The target is a single-stranded DNA-binding protein from Bacillaceae.

Target sequence: MINHVVILGRLTKTPMLQTTNSGKKSTFISIATTTYNVHMKRNKTNYVSIKLWGQTAEYVVKKGKKGMEVSVEGILKTSSYVNEQDKQVFVTEVVAENVHLITSQFDETAQNVSNSNASEFEKFVNALQ

Starting binder: QRLFRLMRALIRSKPRLRELARRPGARVHISFDRRTNTITFLVQFRDRRGRWRAAVFRFRLLQ

Nothing here has been tested in an assay: the structures and all effects on binding are a model's predictions.

## Mutant 1

Q: What do L61D and L62I do at the end of the binder's third strand?

A: Predicted binding is weaker. In the parent sequence, L61 lies against target H100 and I102, while L62 touches L101 and T103 and hydrogen-bonds through its backbone to Y59 and L101. The mutant cannot be placed reliably. A charge beside nonpolar I102 may be costly, but the edits are not separated.

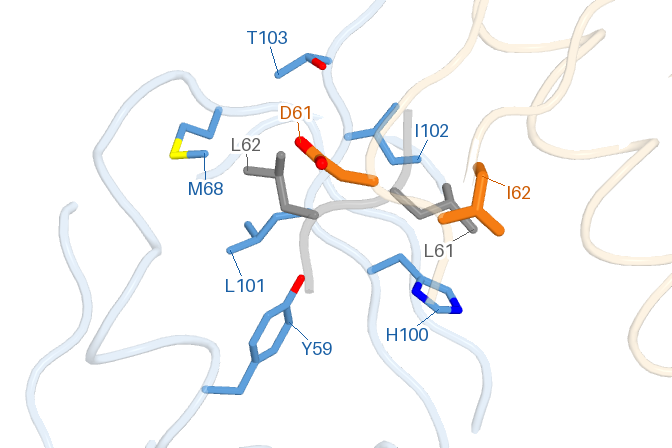
L61D and L62I overlaid on the parent's pose near target H100 to T103, with old side chains gray, new ones orange and target residues blue. Here and below, any dashes link polar atoms that lie close in one sampled model; the text counts only contacts that most of the models share.

## Mutant 2

Q: How does the binder fare with L6E in its first helix and Q63F at its tip?

A: It ranks worse. L6 only grazes target S71, H100 and I102, and Q63 makes a backbone hydrogen bond to target K63. With no dependable pose for the mutant, neither edit can be singled out.

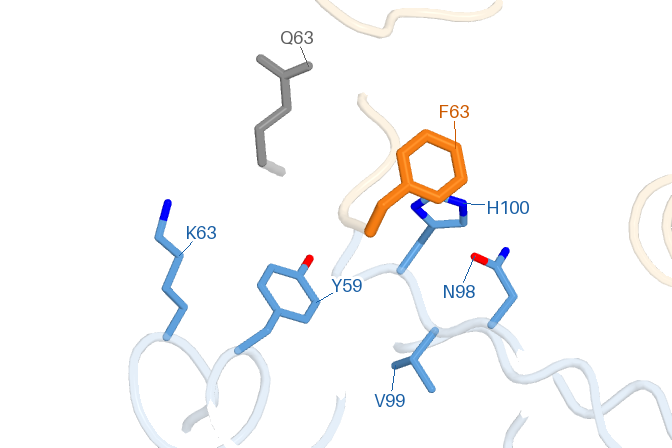
Q63F overlaid on the parent's pose near target Y59 and K63.

## Mutant 3

Q: What does L6H do by itself?

A: Predicted affinity falls, and the binder's placement is again uncertain. Leucine's faint target contacts explain little, though a polar ring may fit poorly near target I102.

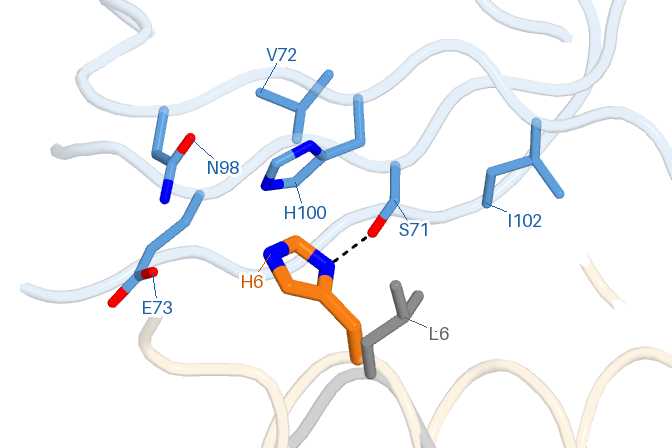
L6H near target S71, H100 and I102.

## Mutant 4

Q: What follows from F59Y in the third strand?

A: The ranking is about level, so the parent sequence stays. Tyrosine covers target I102 and S104 as phenylalanine does, suggesting that the ring does the work and the hydroxyl adds little.

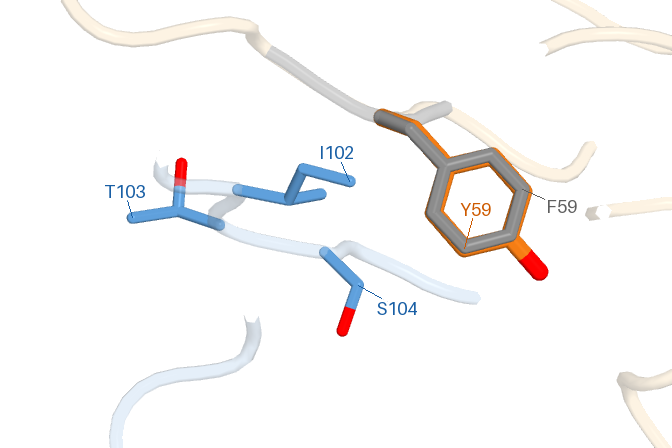
F59Y beside target I102, T103 and S104.

## Mutant 5

Q: How does Q63S affect the binder's last residue?

A: Predicted binding hardly changes, and the edit is not kept. Serine retains the hydrogen bond to target K63, which uses the binder's backbone and needs no glutamine. Elsewhere, binder V56 loses touch with target L128.

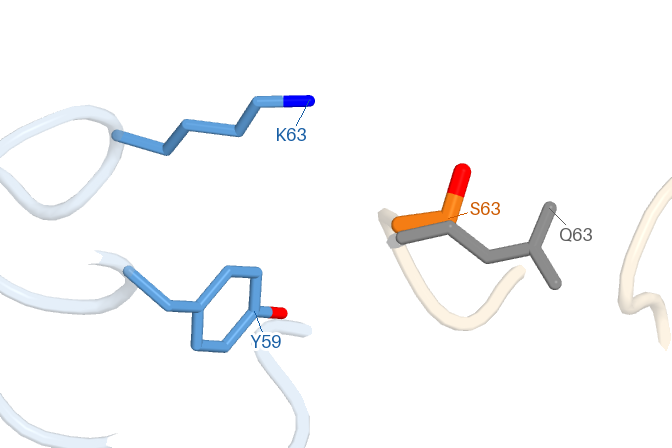
Q63S near target Y59 and K63.

## Mutant 6

Q: What happens with L6Q in the first helix?

A: The mutant is less likely to bind, by the model, and has no trustworthy pose. Every polar replacement here has fared worse. Since leucine only brushes the target, its nonpolar side chain may also help seat the binder's own helix.

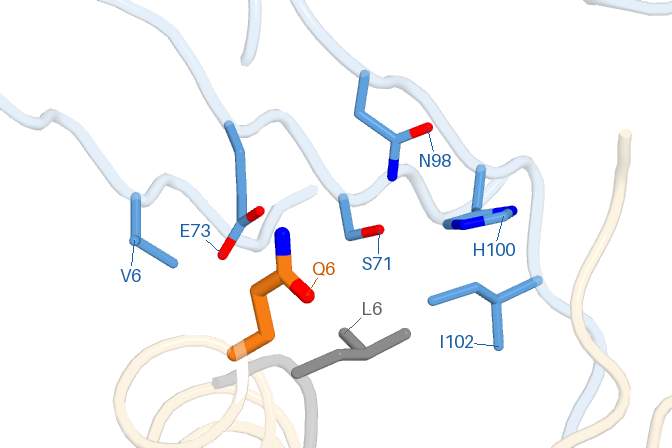
L6Q overlaid on the parent's pose near target S71, H100 and I102.

## Mutant 7

Q: What does Q44F do in the second strand?

A: Predicted affinity holds steady, leaving the parent sequence in place. Both side chains meet target F121, so pairing aromatic rings brings no evident benefit. Binder H29 gains contact with target V125, while binder V56 loses L128.

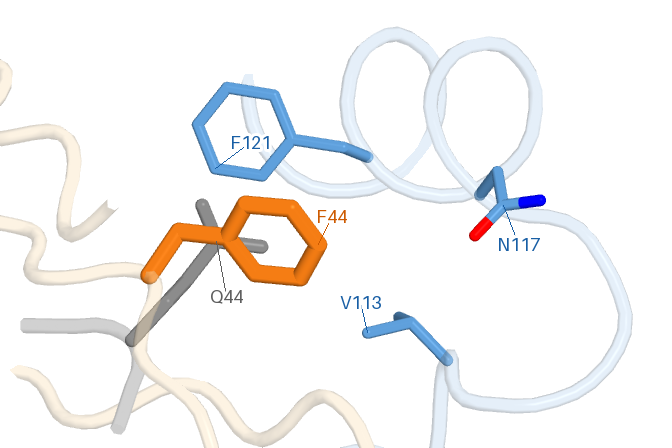
Q44F beside target F121.

## Mutant 8

Q: And R53I, in the third strand?

A: It ranks about the same and is set aside. Isoleucine keeps arginine's contact with target A110 and adds E108, which binder A55 stops touching. The positive charge appears dispensable.

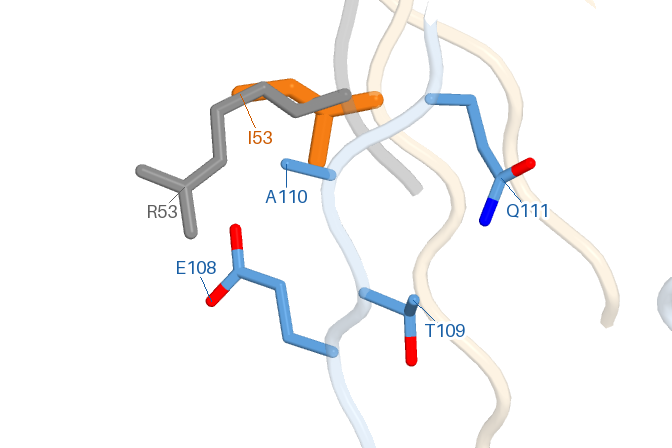
R53I near target E108 and A110.

## Mutant 9

Q: What comes of A9L in the first helix with R58H in the third strand?

A: Predicted affinity rises, and this mutant becomes the parent sequence. A9 scarcely reaches target V6 and L8, whereas the longer leucine rests on V6, a nonpolar match. H58 keeps the backbone hydrogen bond to target Q105 but lacks arginine's bond to the L128 backbone. Binder L6 settles onto target I102, and binder L10 leaves L8. This mutant alone cannot show which edit helps.

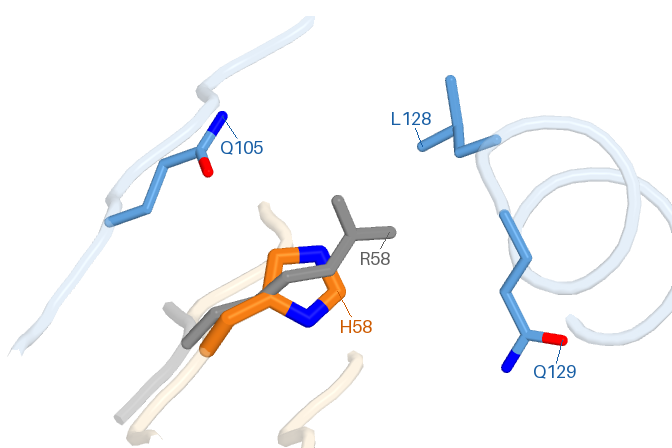
R58H near target Q105 and L128.

## Mutant 10

Q: What happens when H58R restores the arginine?

A: Predicted binding is much the same, so the parent sequence keeps H58. Either residue makes the backbone bond to target Q105, and the bond to L128 does not return. Because this mutant differs from the start only by A9L, that leucine probably accounts for the earlier gain.

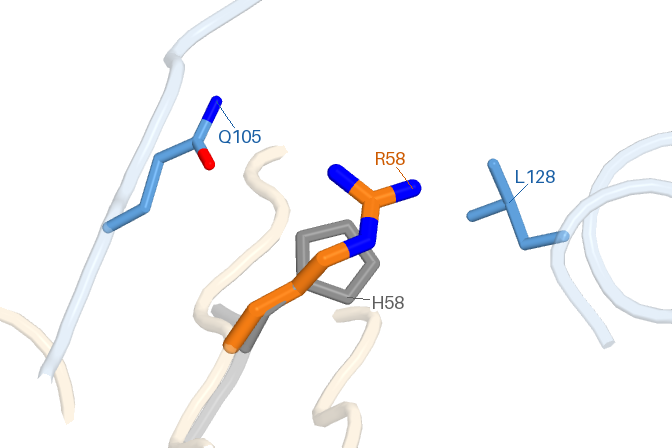
H58R near target Q105 and L128.

## Mutant 11

Q: What is the effect of L62A, just past the third strand?

A: The model finds binding less likely. Alanine preserves the backbone bonds to target Y59 and L101 and touches Y59, K63 and L101, but gives up T103. The pose shifts, and binder R16 loses its salt bridge to target E108. Leucine's bulk may help hold the strand's end in place.

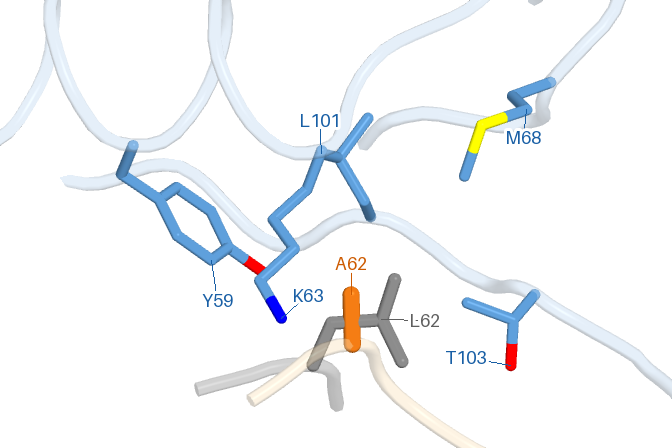
L62A among target Y59, K63, L101 and T103.

## Mutant 12

Q: How does R5Y play out in the first helix?

A: Predicted affinity drops. Arginine touches target V6 and forms a salt bridge with E73. Tyrosine lies against H4 and V6 but has no charge to offer E73, which also loses contact with binder R2. The missing charge pair is the likely cost.

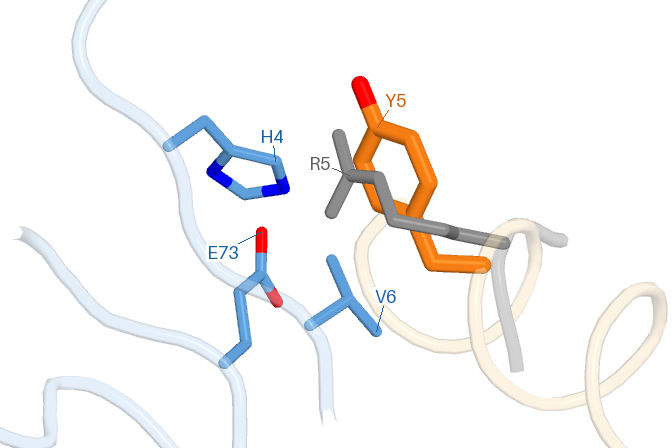
R5Y beside target H4, V6 and E73.

## Mutant 13

Q: What do F59H and L62F do together, in and just beyond the third strand?

A: Predicted binding is far weaker, with no reliable placement. The parent's F59 covers target I102 and S104, and its L62 sits against L101 and T103. Histidine may be too polar for the first site, or phenylalanine too bulky for the second; their effects cannot be told apart.

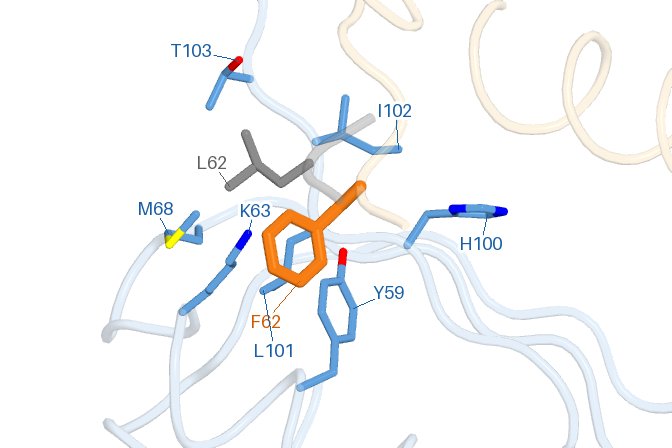
L62F overlaid on the parent's pose near target Y59, L101 and T103.

## Mutant 14

Q: What does F45L do in the second strand?

A: The mutant ranks worse. Phenylalanine only skims target E108, while leucine meets L128 in a shifted pose. Binder R16 trades its salt bridge with target E108 for one with E122, and binder A54 loses its backbone bond to T109. The ring may support the binder shape that keeps these contacts aligned.

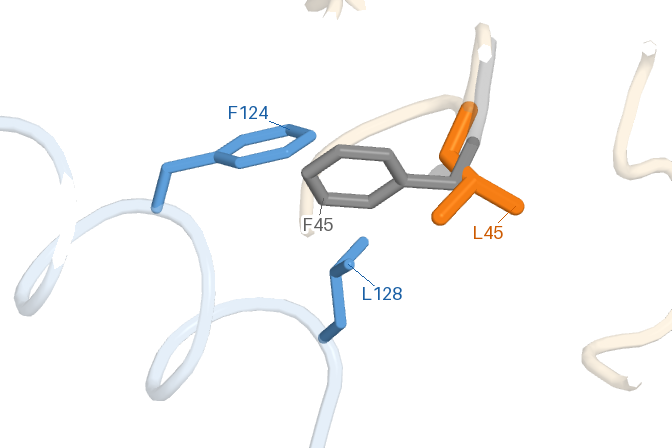
F45L near target F124 and L128, with the parent overlaid on the new pose.

## Mutant 15

Q: How do V56Y and L61F fare in the third strand?

A: Predicted affinity falls. Y56 keeps the backbone bond to target D107, and F61 still touches H100 and I102. Elsewhere, some contacts form, but binder R2, L6 and W52 lose target N98, I102 and N115, respectively. The larger rings may disturb the fit, though neither is tested alone.

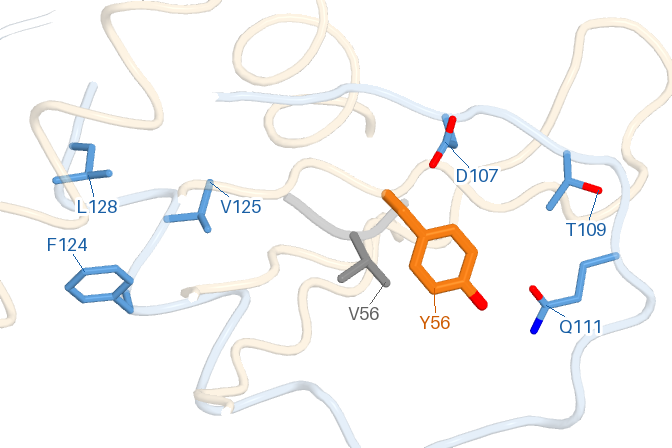
V56Y near target D107, F124 and L128.

## Mutant 16

Q: What about Q44M in the second strand with V56R in the third?

A: The ranking barely moves, and neither edit is carried forward. Methionine reaches target F121, E122 and V125, where glutamine only grazes F121 in this parent. R56 adds a salt bridge to its backbone bond with target D107, while binder W52 loses N115. These added contacts bring no net predicted gain.

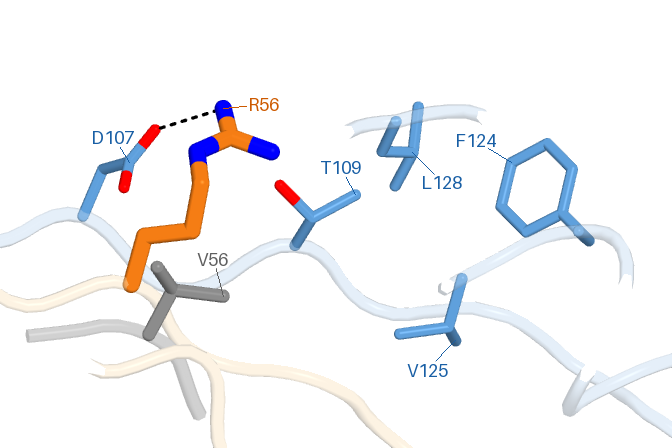
V56R near target D107 and T109.

## Mutant 17

Q: What does I11F do in the first helix?

A: Predicted binding is far stronger, and this mutant becomes the parent sequence. Neither side chain touches the target consistently. Binder L10 regains target L8, while binder L6 loses I102. These contacts do not explain so large a change; the ring may improve packing within the binder.

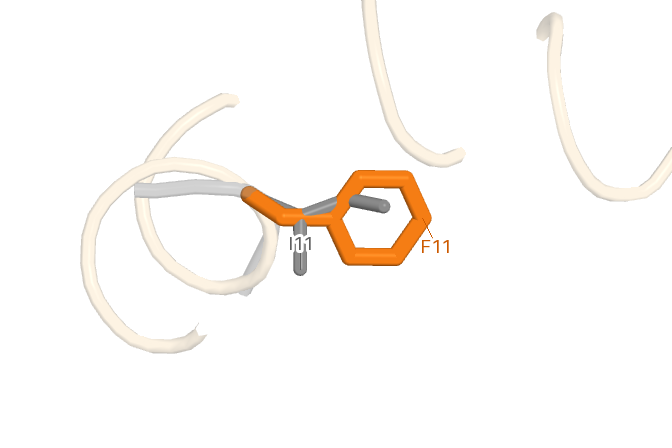
I11F, with no target residue close enough to draw.

## Mutant 18

Q: What follows from K14H, in the loop after the first helix?

A: Predicted affinity is essentially unchanged, so K14 stays. Lysine forms a salt bridge with target E69 but sits near the like-charged target R10. Histidine touches and hydrogen-bonds to E69 instead. Losing both an attraction and a repulsion may even out.

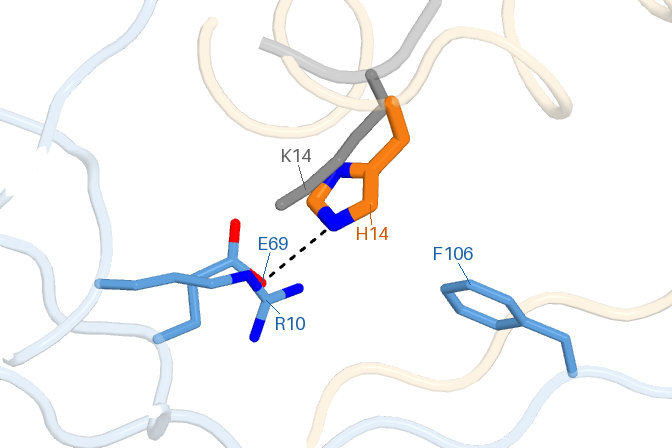
K14H near target R10 and E69.

## What this target wants

The best design is mutant 17, which carries A9L, I11F and R58H and ranks far better than the start, with a confidently predicted interface.

Final binder: QRLFRLMRLLFRSKPRLRELARRPGARVHISFDRRTNTITFLVQFRDRRGRWRAAVFHFRLLQ

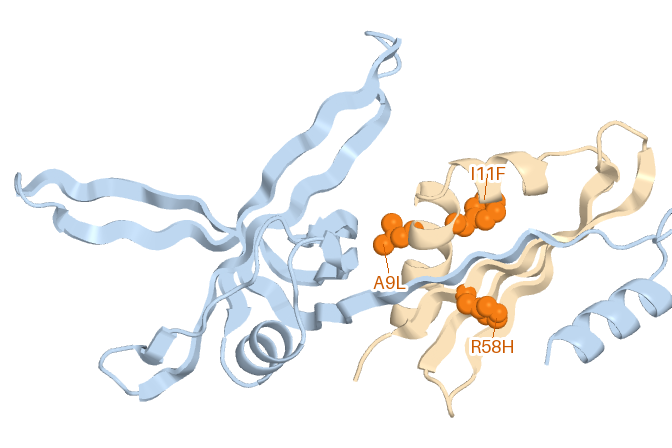
The final complex, with the target pale blue, the binder pale orange and the changed side chains as orange spheres.

The predictions favor a binder strand that pairs with the target's, through backbone bonds from binder positions 54, 56, 58, 60 and 62 to target T109, D107, Q105, T103 and L101. Along it, they favor phenylalanine or tyrosine at 59 over target I102 and S104, and leucine at 62. F57 against target F106 and L61 against H100 and I102 also carry the interface, though neither is varied alone.

In the first helix, the model prefers a positive side chain at 5 for target E73, leucine at 6, and probably leucine at 9 for target V6. Binder R2 and R16 add salt bridges to target E73 and E108. Phenylalanines at 11 and 45 are favored despite little target contact, perhaps because they shape the binder. Positions 14, 44, 53, 58 and 63 each tolerate an alternative.

The predictions argue against polar residues at 6, removing the charge at 5, and shrinking 45 or 62. Paired edits involving 61 or 62 also rank worse, so that end of the strand calls for caution.